User: The target is a TPM domain-containing protein from Chitinophaga.

Target sequence: MSLFSFRKKELFNEEERNRVIQAIRQAERLTSGEIRLFVENRCEYVDPMDRAREAFLSLGMDKTKQRNAVLLYIALRDHQFAILGDQGIHEKVGTDFWQREAMLLREHFSSNRIIEGIEVCVKEIGESLLHYFPYESGDANELPDDIVFGR

Starting minibinder: MRRGKDKELDIMVRVDEDEADEELPRLARELVRRFDEENLRKVRLRIILPDGSVFEFVIYRDDDGLFQFGINWDFSEDTLEELEEELEEE

Model: All structures and binding effects here are computed, not measured.

User: Binder Ile71 pairs its backbone with target Phe81 and also touches Met103 and Arg106. What does Ile71 to Phe do?

Model: It ranks about the same, so the starting design remains the running best. Phe71 keeps those partners, suggesting room for a larger nonpolar group.

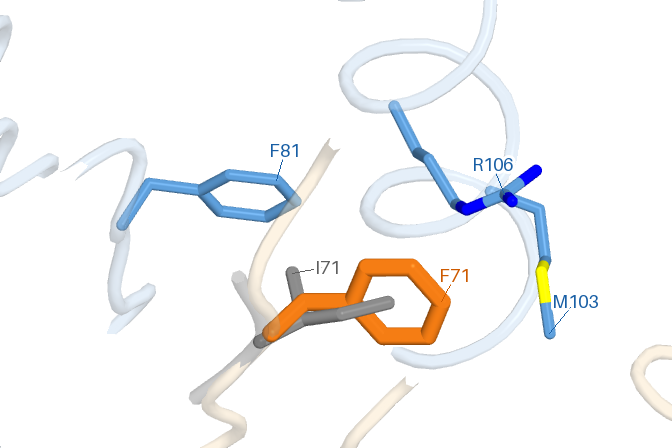
Ile71 to Phe beside target Phe81, Met103 and Arg106, with the old side chain gray, the new orange and target residues blue. In every panel, a dashed line is a polar contact in that particular model; only those that persist from model to model count as bonds in the text.

User: What about Phe55 to Ile, Ile59 to Pro and Phe69 to Arg? The first two graze target Arg106 and Thr95, respectively. Phe69 pairs with the target's Ile83 backbone and rests against Trp98, Gln99 and Ala102.

Model: The calculation strongly disfavors this design and cannot place it reliably. Proline may disrupt its strand, and arginine may bury a charge, but their effects cannot be separated.

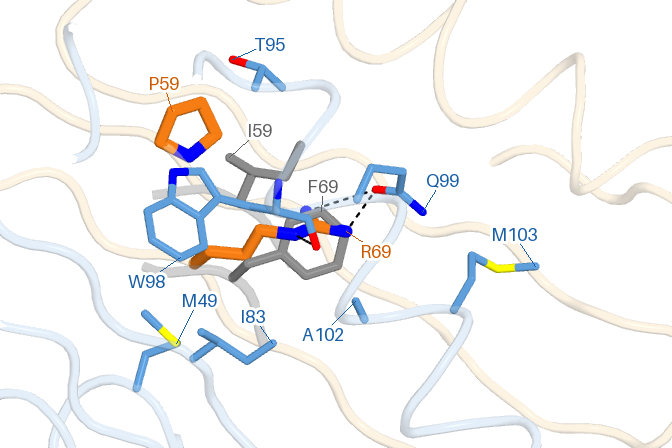
Phe69 to Arg and Ile59 to Pro, with target Ile83, Thr95, Trp98 and Ala102.

User: Binder Asp36 hydrogen-bonds to target Thr95. How does Asp36 to Tyr fare?

Model: It ranks worse. The binder sits differently, with Tyr36 bonding to target Glu91 instead. The bulky ring probably cannot reproduce the short polar link to Thr95.

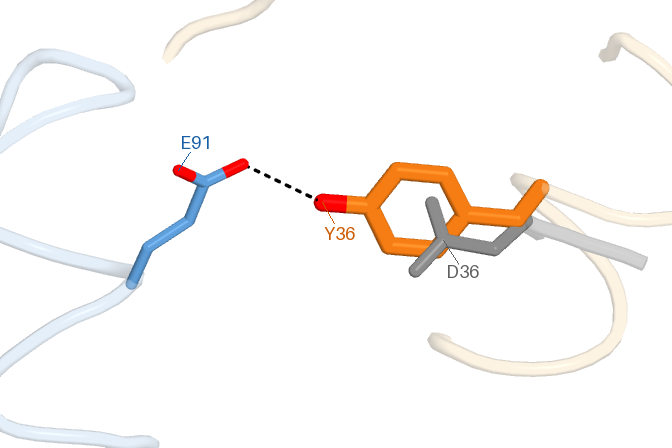
Asp36 to Tyr near target Glu91, with the old binder overlaid on the new pose.

User: And Leu87 to Phe, in a binder helix, where leucine makes no lasting target contact?

Model: Predicted binding is essentially unchanged. Phenylalanine makes no lasting contact either, which likely explains why.

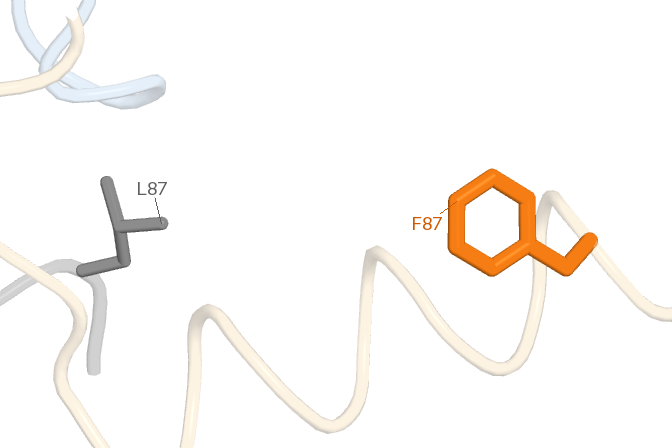
Leu87 to Phe, with the old binder overlaid on the new pose and no target residue close enough to draw.

User: Take Phe69 to Val alone, replacing the ring against target Trp98, Gln99 and Ala102.

Model: This is predicted to improve binding and becomes the running best. Val69 keeps the backbone pairing and nestles against target Ile83, Trp98 and Ala102, while binder Phe57 now reaches Gln99. Valine suits strands, and its smaller size may let the surfaces settle together.

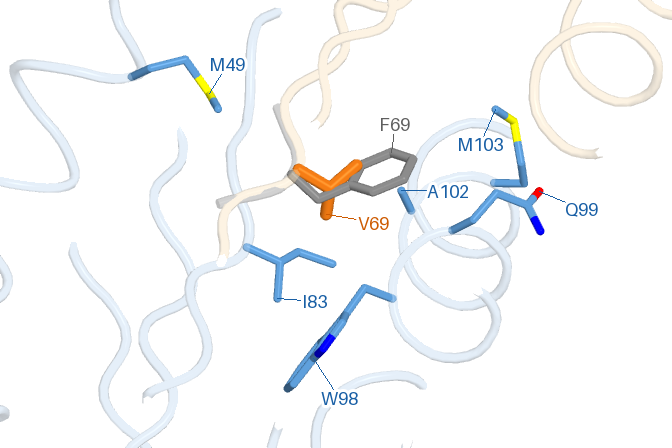
Phe69 to Val among target Ile83, Trp98, Gln99 and Ala102.

User: Next are Leu66 to Asp, Gly70 to Ile and Ile71 to Lys. Leu66 lies against target Phe56 and Leu84, Gly70 skims Met49, Phe81 and Ala82, and Ile71 meets Phe81, Met103 and Arg106.

Model: The design ranks far worse, with no dependable binding arrangement. Putting charges into two largely nonpolar sites is a plausible cause, though no mutation is isolated.

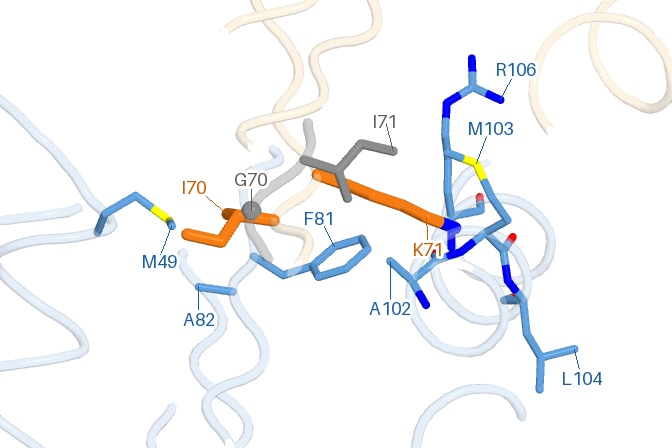
Ile71 to Lys and Gly70 to Ile, overlaid on the earlier pose near target Met49, Phe81, Met103 and Arg106.

User: Binder Tyr60 only brushes target Met49. Does Tyr60 to Glu matter?

Model: The calculation has no real preference. Glutamate also just brushes Met49, so this position seems peripheral.

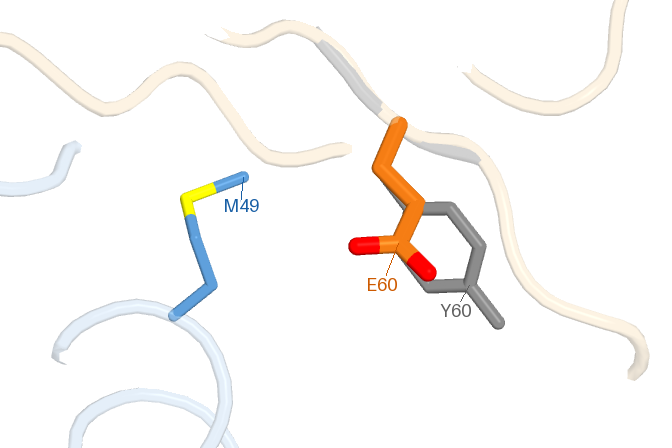
Tyr60 to Glu beside target Met49.

User: Consider Val32 to Thr, Phe67 to Arg and Gly70 to Ala. Val32 touches target Thr95, Asp96 and Gln99. Phe67 pairs with Gly85 and contacts His90, Thr95 and Trp98, while Gly70 skims Met49 and Ala82.

Model: Together they are predicted to impair binding. Thr32 keeps its partners, and Ala70 settles against target Met49 and Ala82. The binder's new Arg67 hydrogen-bonds to His90 but loses Thr95. Removing the aromatic ring may be the cost, although the other mutations could contribute.

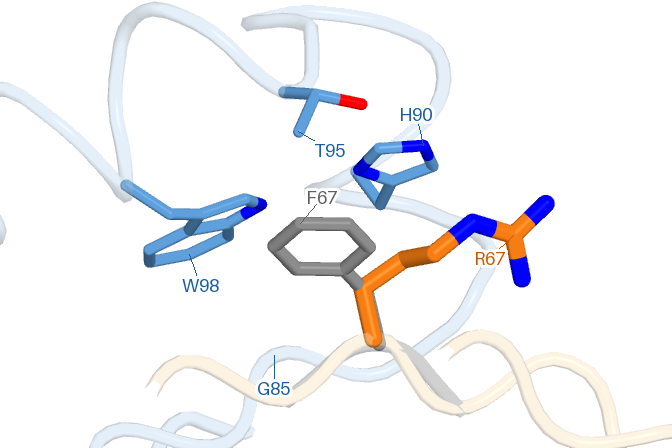
Phe67 to Arg with target Gly85, His90, Thr95 and Trp98.

User: Binder Gln68 hydrogen-bonds to the target's Met49 backbone and touches Met49 and Leu84. What happens with Gln68 to Ala?

Model: The ranking hardly moves. Alanine retains the nonpolar contacts without the hydrogen bond, while binder Lys42 and Arg44 gain salt bridges to target Asp47. The lost bond appears dispensable or compensated.

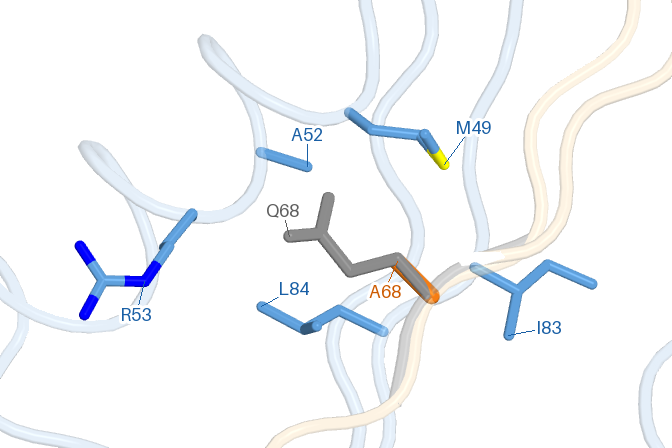
Gln68 to Ala near target Met49 and Leu84.

User: How about Phe35 to Trp, Phe55 to Leu and Asn72 to Asp? Phe35 leans on target Thr95, Phe55 grazes Arg106, and Asn72 lightly meets His79, Gln80 and Arg106.

Model: They are neither favored nor disfavored by the calculation. Trp35 hydrogen-bonds to target Thr95 and Asp72 to Gln80, while Leu55 stays marginal. Binder Asp36 and Trp73 lose their bonds to Thr95 and Phe109, so gains and losses may cancel.

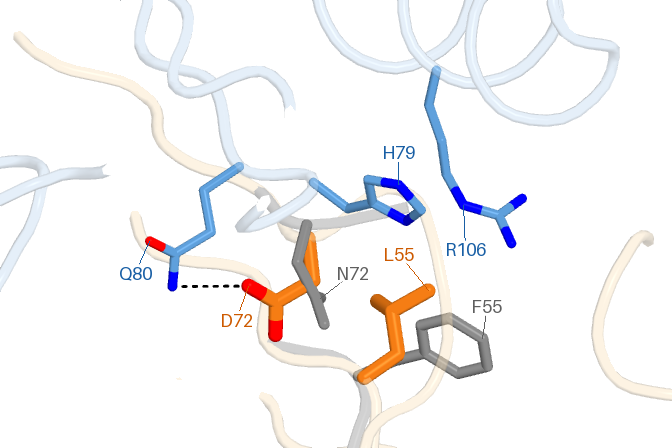
Asn72 to Asp and Phe55 to Leu, with target His79, Gln80 and Arg106.

User: Now Asp21 to Glu, Ile71 to Leu and Trp73 to Phe. Asp21 grazes target Arg106, and Ile71 pairs with Phe81. Trp73 touches Ile74, Leu76, His79, Gln80, Phe81 and Phe109, hydrogen-bonding to the His79 and Phe109 backbones.

Model: Predicted binding is greatly impaired. The binder slides, putting Leu71 opposite target Ile83, where Val69 was. Phe73 touches only Phe81 and Arg106, and Glu21 grazes Met103. Tryptophan's broad ring and hydrogen-bond donor may hold the strand in register, but that mutation is not tested alone.

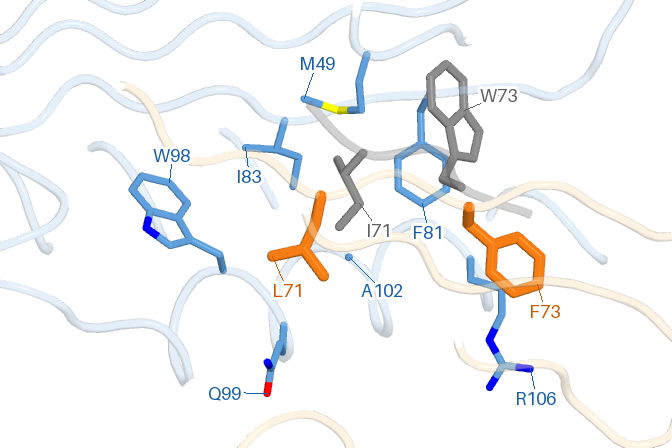
Trp73 to Phe and Ile71 to Leu near target Phe81, Ile83, Trp98 and Arg106, with the old binder overlaid on the new pose.

User: What of Asp64 to Trp, Phe67 to Lys and Phe75 to Ser? Asp64 forms a salt bridge with target Arg53. Phe67 contacts His90, Thr95 and Trp98, and Phe75 touches His79, Ser110 and Asn112.

Model: This design is heavily disfavored by the calculation. Trp64 lies against target Arg53 and Leu57 without the salt bridge. Lys67 bonds to His90 but gives up Thr95 and Trp98, and Ser75 loses steady contact. Any of these losses could contribute.

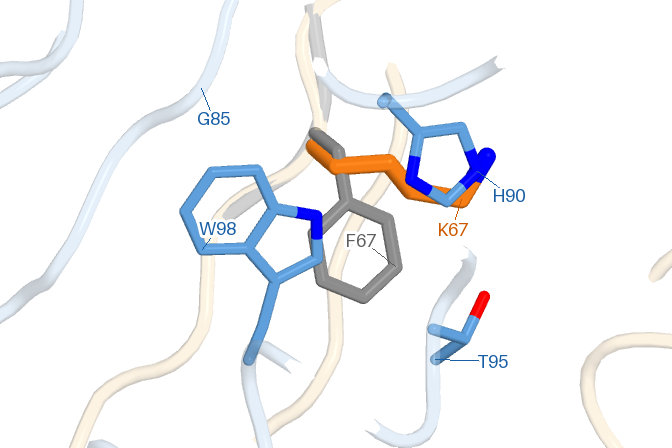
Phe67 to Lys with target Gly85, His90, Thr95 and Trp98.

User: Binder Asp62 also forms a salt bridge with target Arg53. What does Asp62 to Ser change?

Model: It ranks level with the running best. Serine hardly reaches Arg53, but binder Asp64 remains and may be enough to pair with that charge.

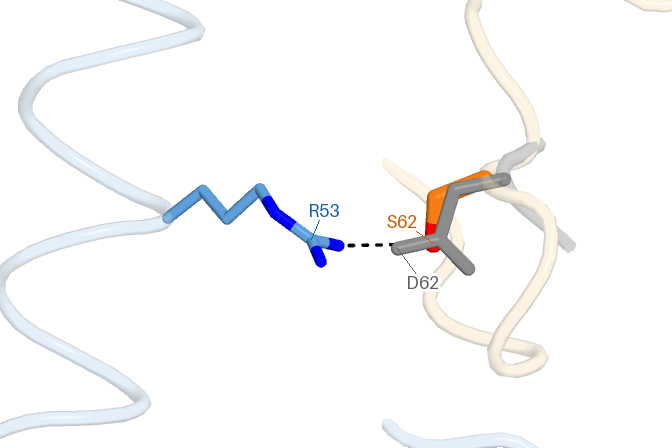
Asp62 to Ser beside target Arg53.

User: Suppose we combine Gly65 to Leu, Leu66 to Met and Ile71 to Leu. Gly65 pairs with the target's Gln87 backbone, Leu66 touches Phe56 and Leu84, and Ile71 meets Phe81, Met103 and Arg106.

Model: The combination ranks worse. Met66 and Leu71 keep their partners, adding target Asp86 and Ala102, respectively. Leu65 touches Gln87 without the backbone pairing, and binder Asp64 loses its bond to target Arg67. This turn may need glycine's flexibility, though the blame cannot be assigned.

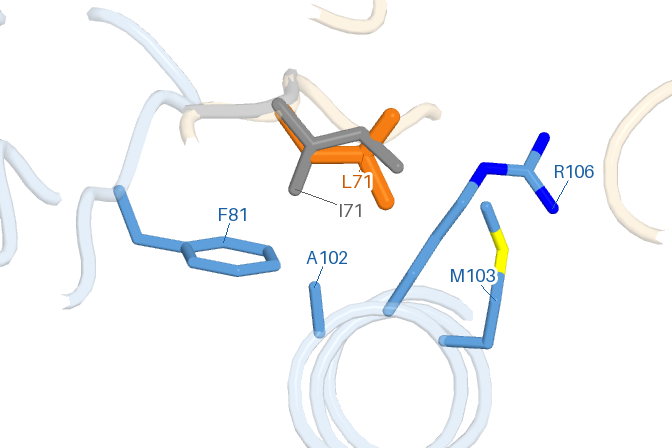
Ile71 to Leu among target Phe81, Ala102, Met103 and Arg106.

User: And Gln68 to Leu, replacing the glutamine that bonds to the target's Met49 backbone?

Model: No clear change in binding is predicted. Leucine touches target Met49 and Leu84, as alanine does, again suggesting that the hydrogen bond is optional.

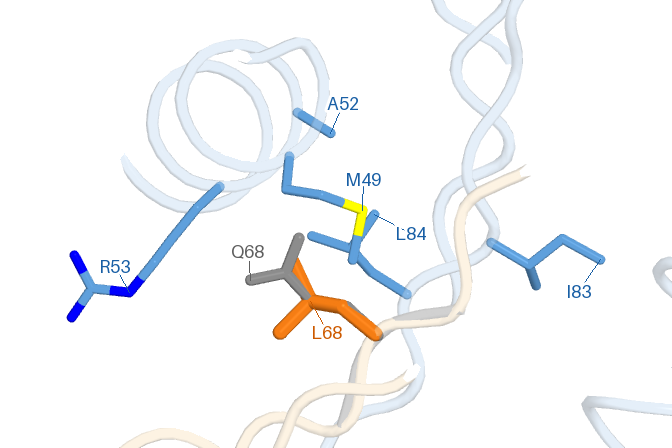
Gln68 to Leu near target Met49 and Leu84.

User: What about Asp21 to Glu, Gly70 to Phe and Ile71 to Met? Asp21 grazes target Arg106, Gly70 skims Met49, Phe81 and Ala82, and Ile71 meets Phe81, Met103 and Arg106.

Model: The calculation favors this design, making it the running best. Glu21 forms a salt bridge with target Arg106, Phe70 covers Pro48, Met49, Gln80 and Ala82, and Met71 adds Ala102 to the old contacts. Longer reach and a filled gap may both help. No mutation earns the credit alone, and Glu21 also appears in the design that slides.

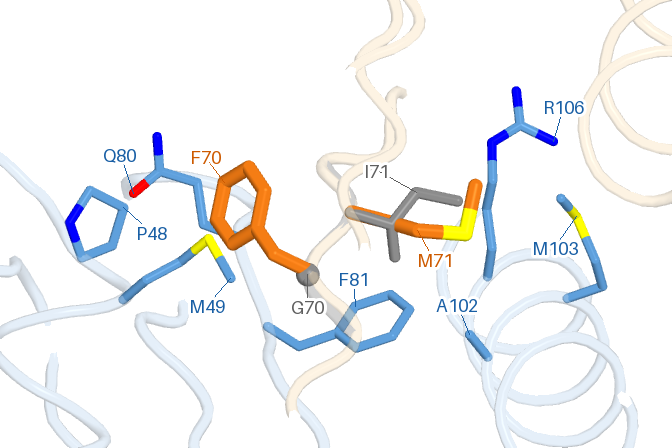
Ile71 to Met and Gly70 to Phe, with target Pro48, Met49, Phe81, Ala102 and Met103.

User: Which design is best overall?

Model: That one, which carries Phe69 to Val, Asp21 to Glu, Gly70 to Phe and Ile71 to Met. It ranks far better than the start, with a confidently predicted interface.

Final sequence: MRRGKDKELDIMVRVDEDEAEEELPRLARELVRRFDEENLRKVRLRIILPDGSVFEFVIYRDDDGLFQVFMNWDFSEDTLEELEEELEEE

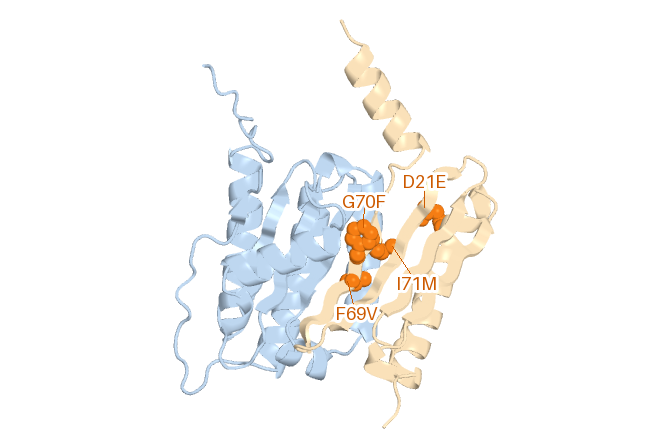
The final complex, with the target pale blue, the binder pale orange and the changed side chains as orange spheres.

User: What does this target want from a binder?

Model: The predictions favor a binder strand running from Gly65 to Trp73, paired by its backbone with target Gln87, Gly85, Ile83, Phe81 and His79. Along it, they favor nonpolar Leu66, aromatic Phe67, compact Val69, a ring at 70, a nonpolar side chain such as methionine at 71, and Trp73. Only the valine's benefit is isolated.

Around the strand, the best design has Glu21 facing target Arg106, Asp64 facing Arg53 and Asp36 bonding to Thr95. Binder positions 60, 62, 68 and 87 tolerate the replacements tried.

The calculation disfavors tyrosine at binder position 36. With less certainty, because these mutations come in groups, it also argues against charges at 66, 67, 69 or 71, proline at 59, and giving up Gly65 or Trp73.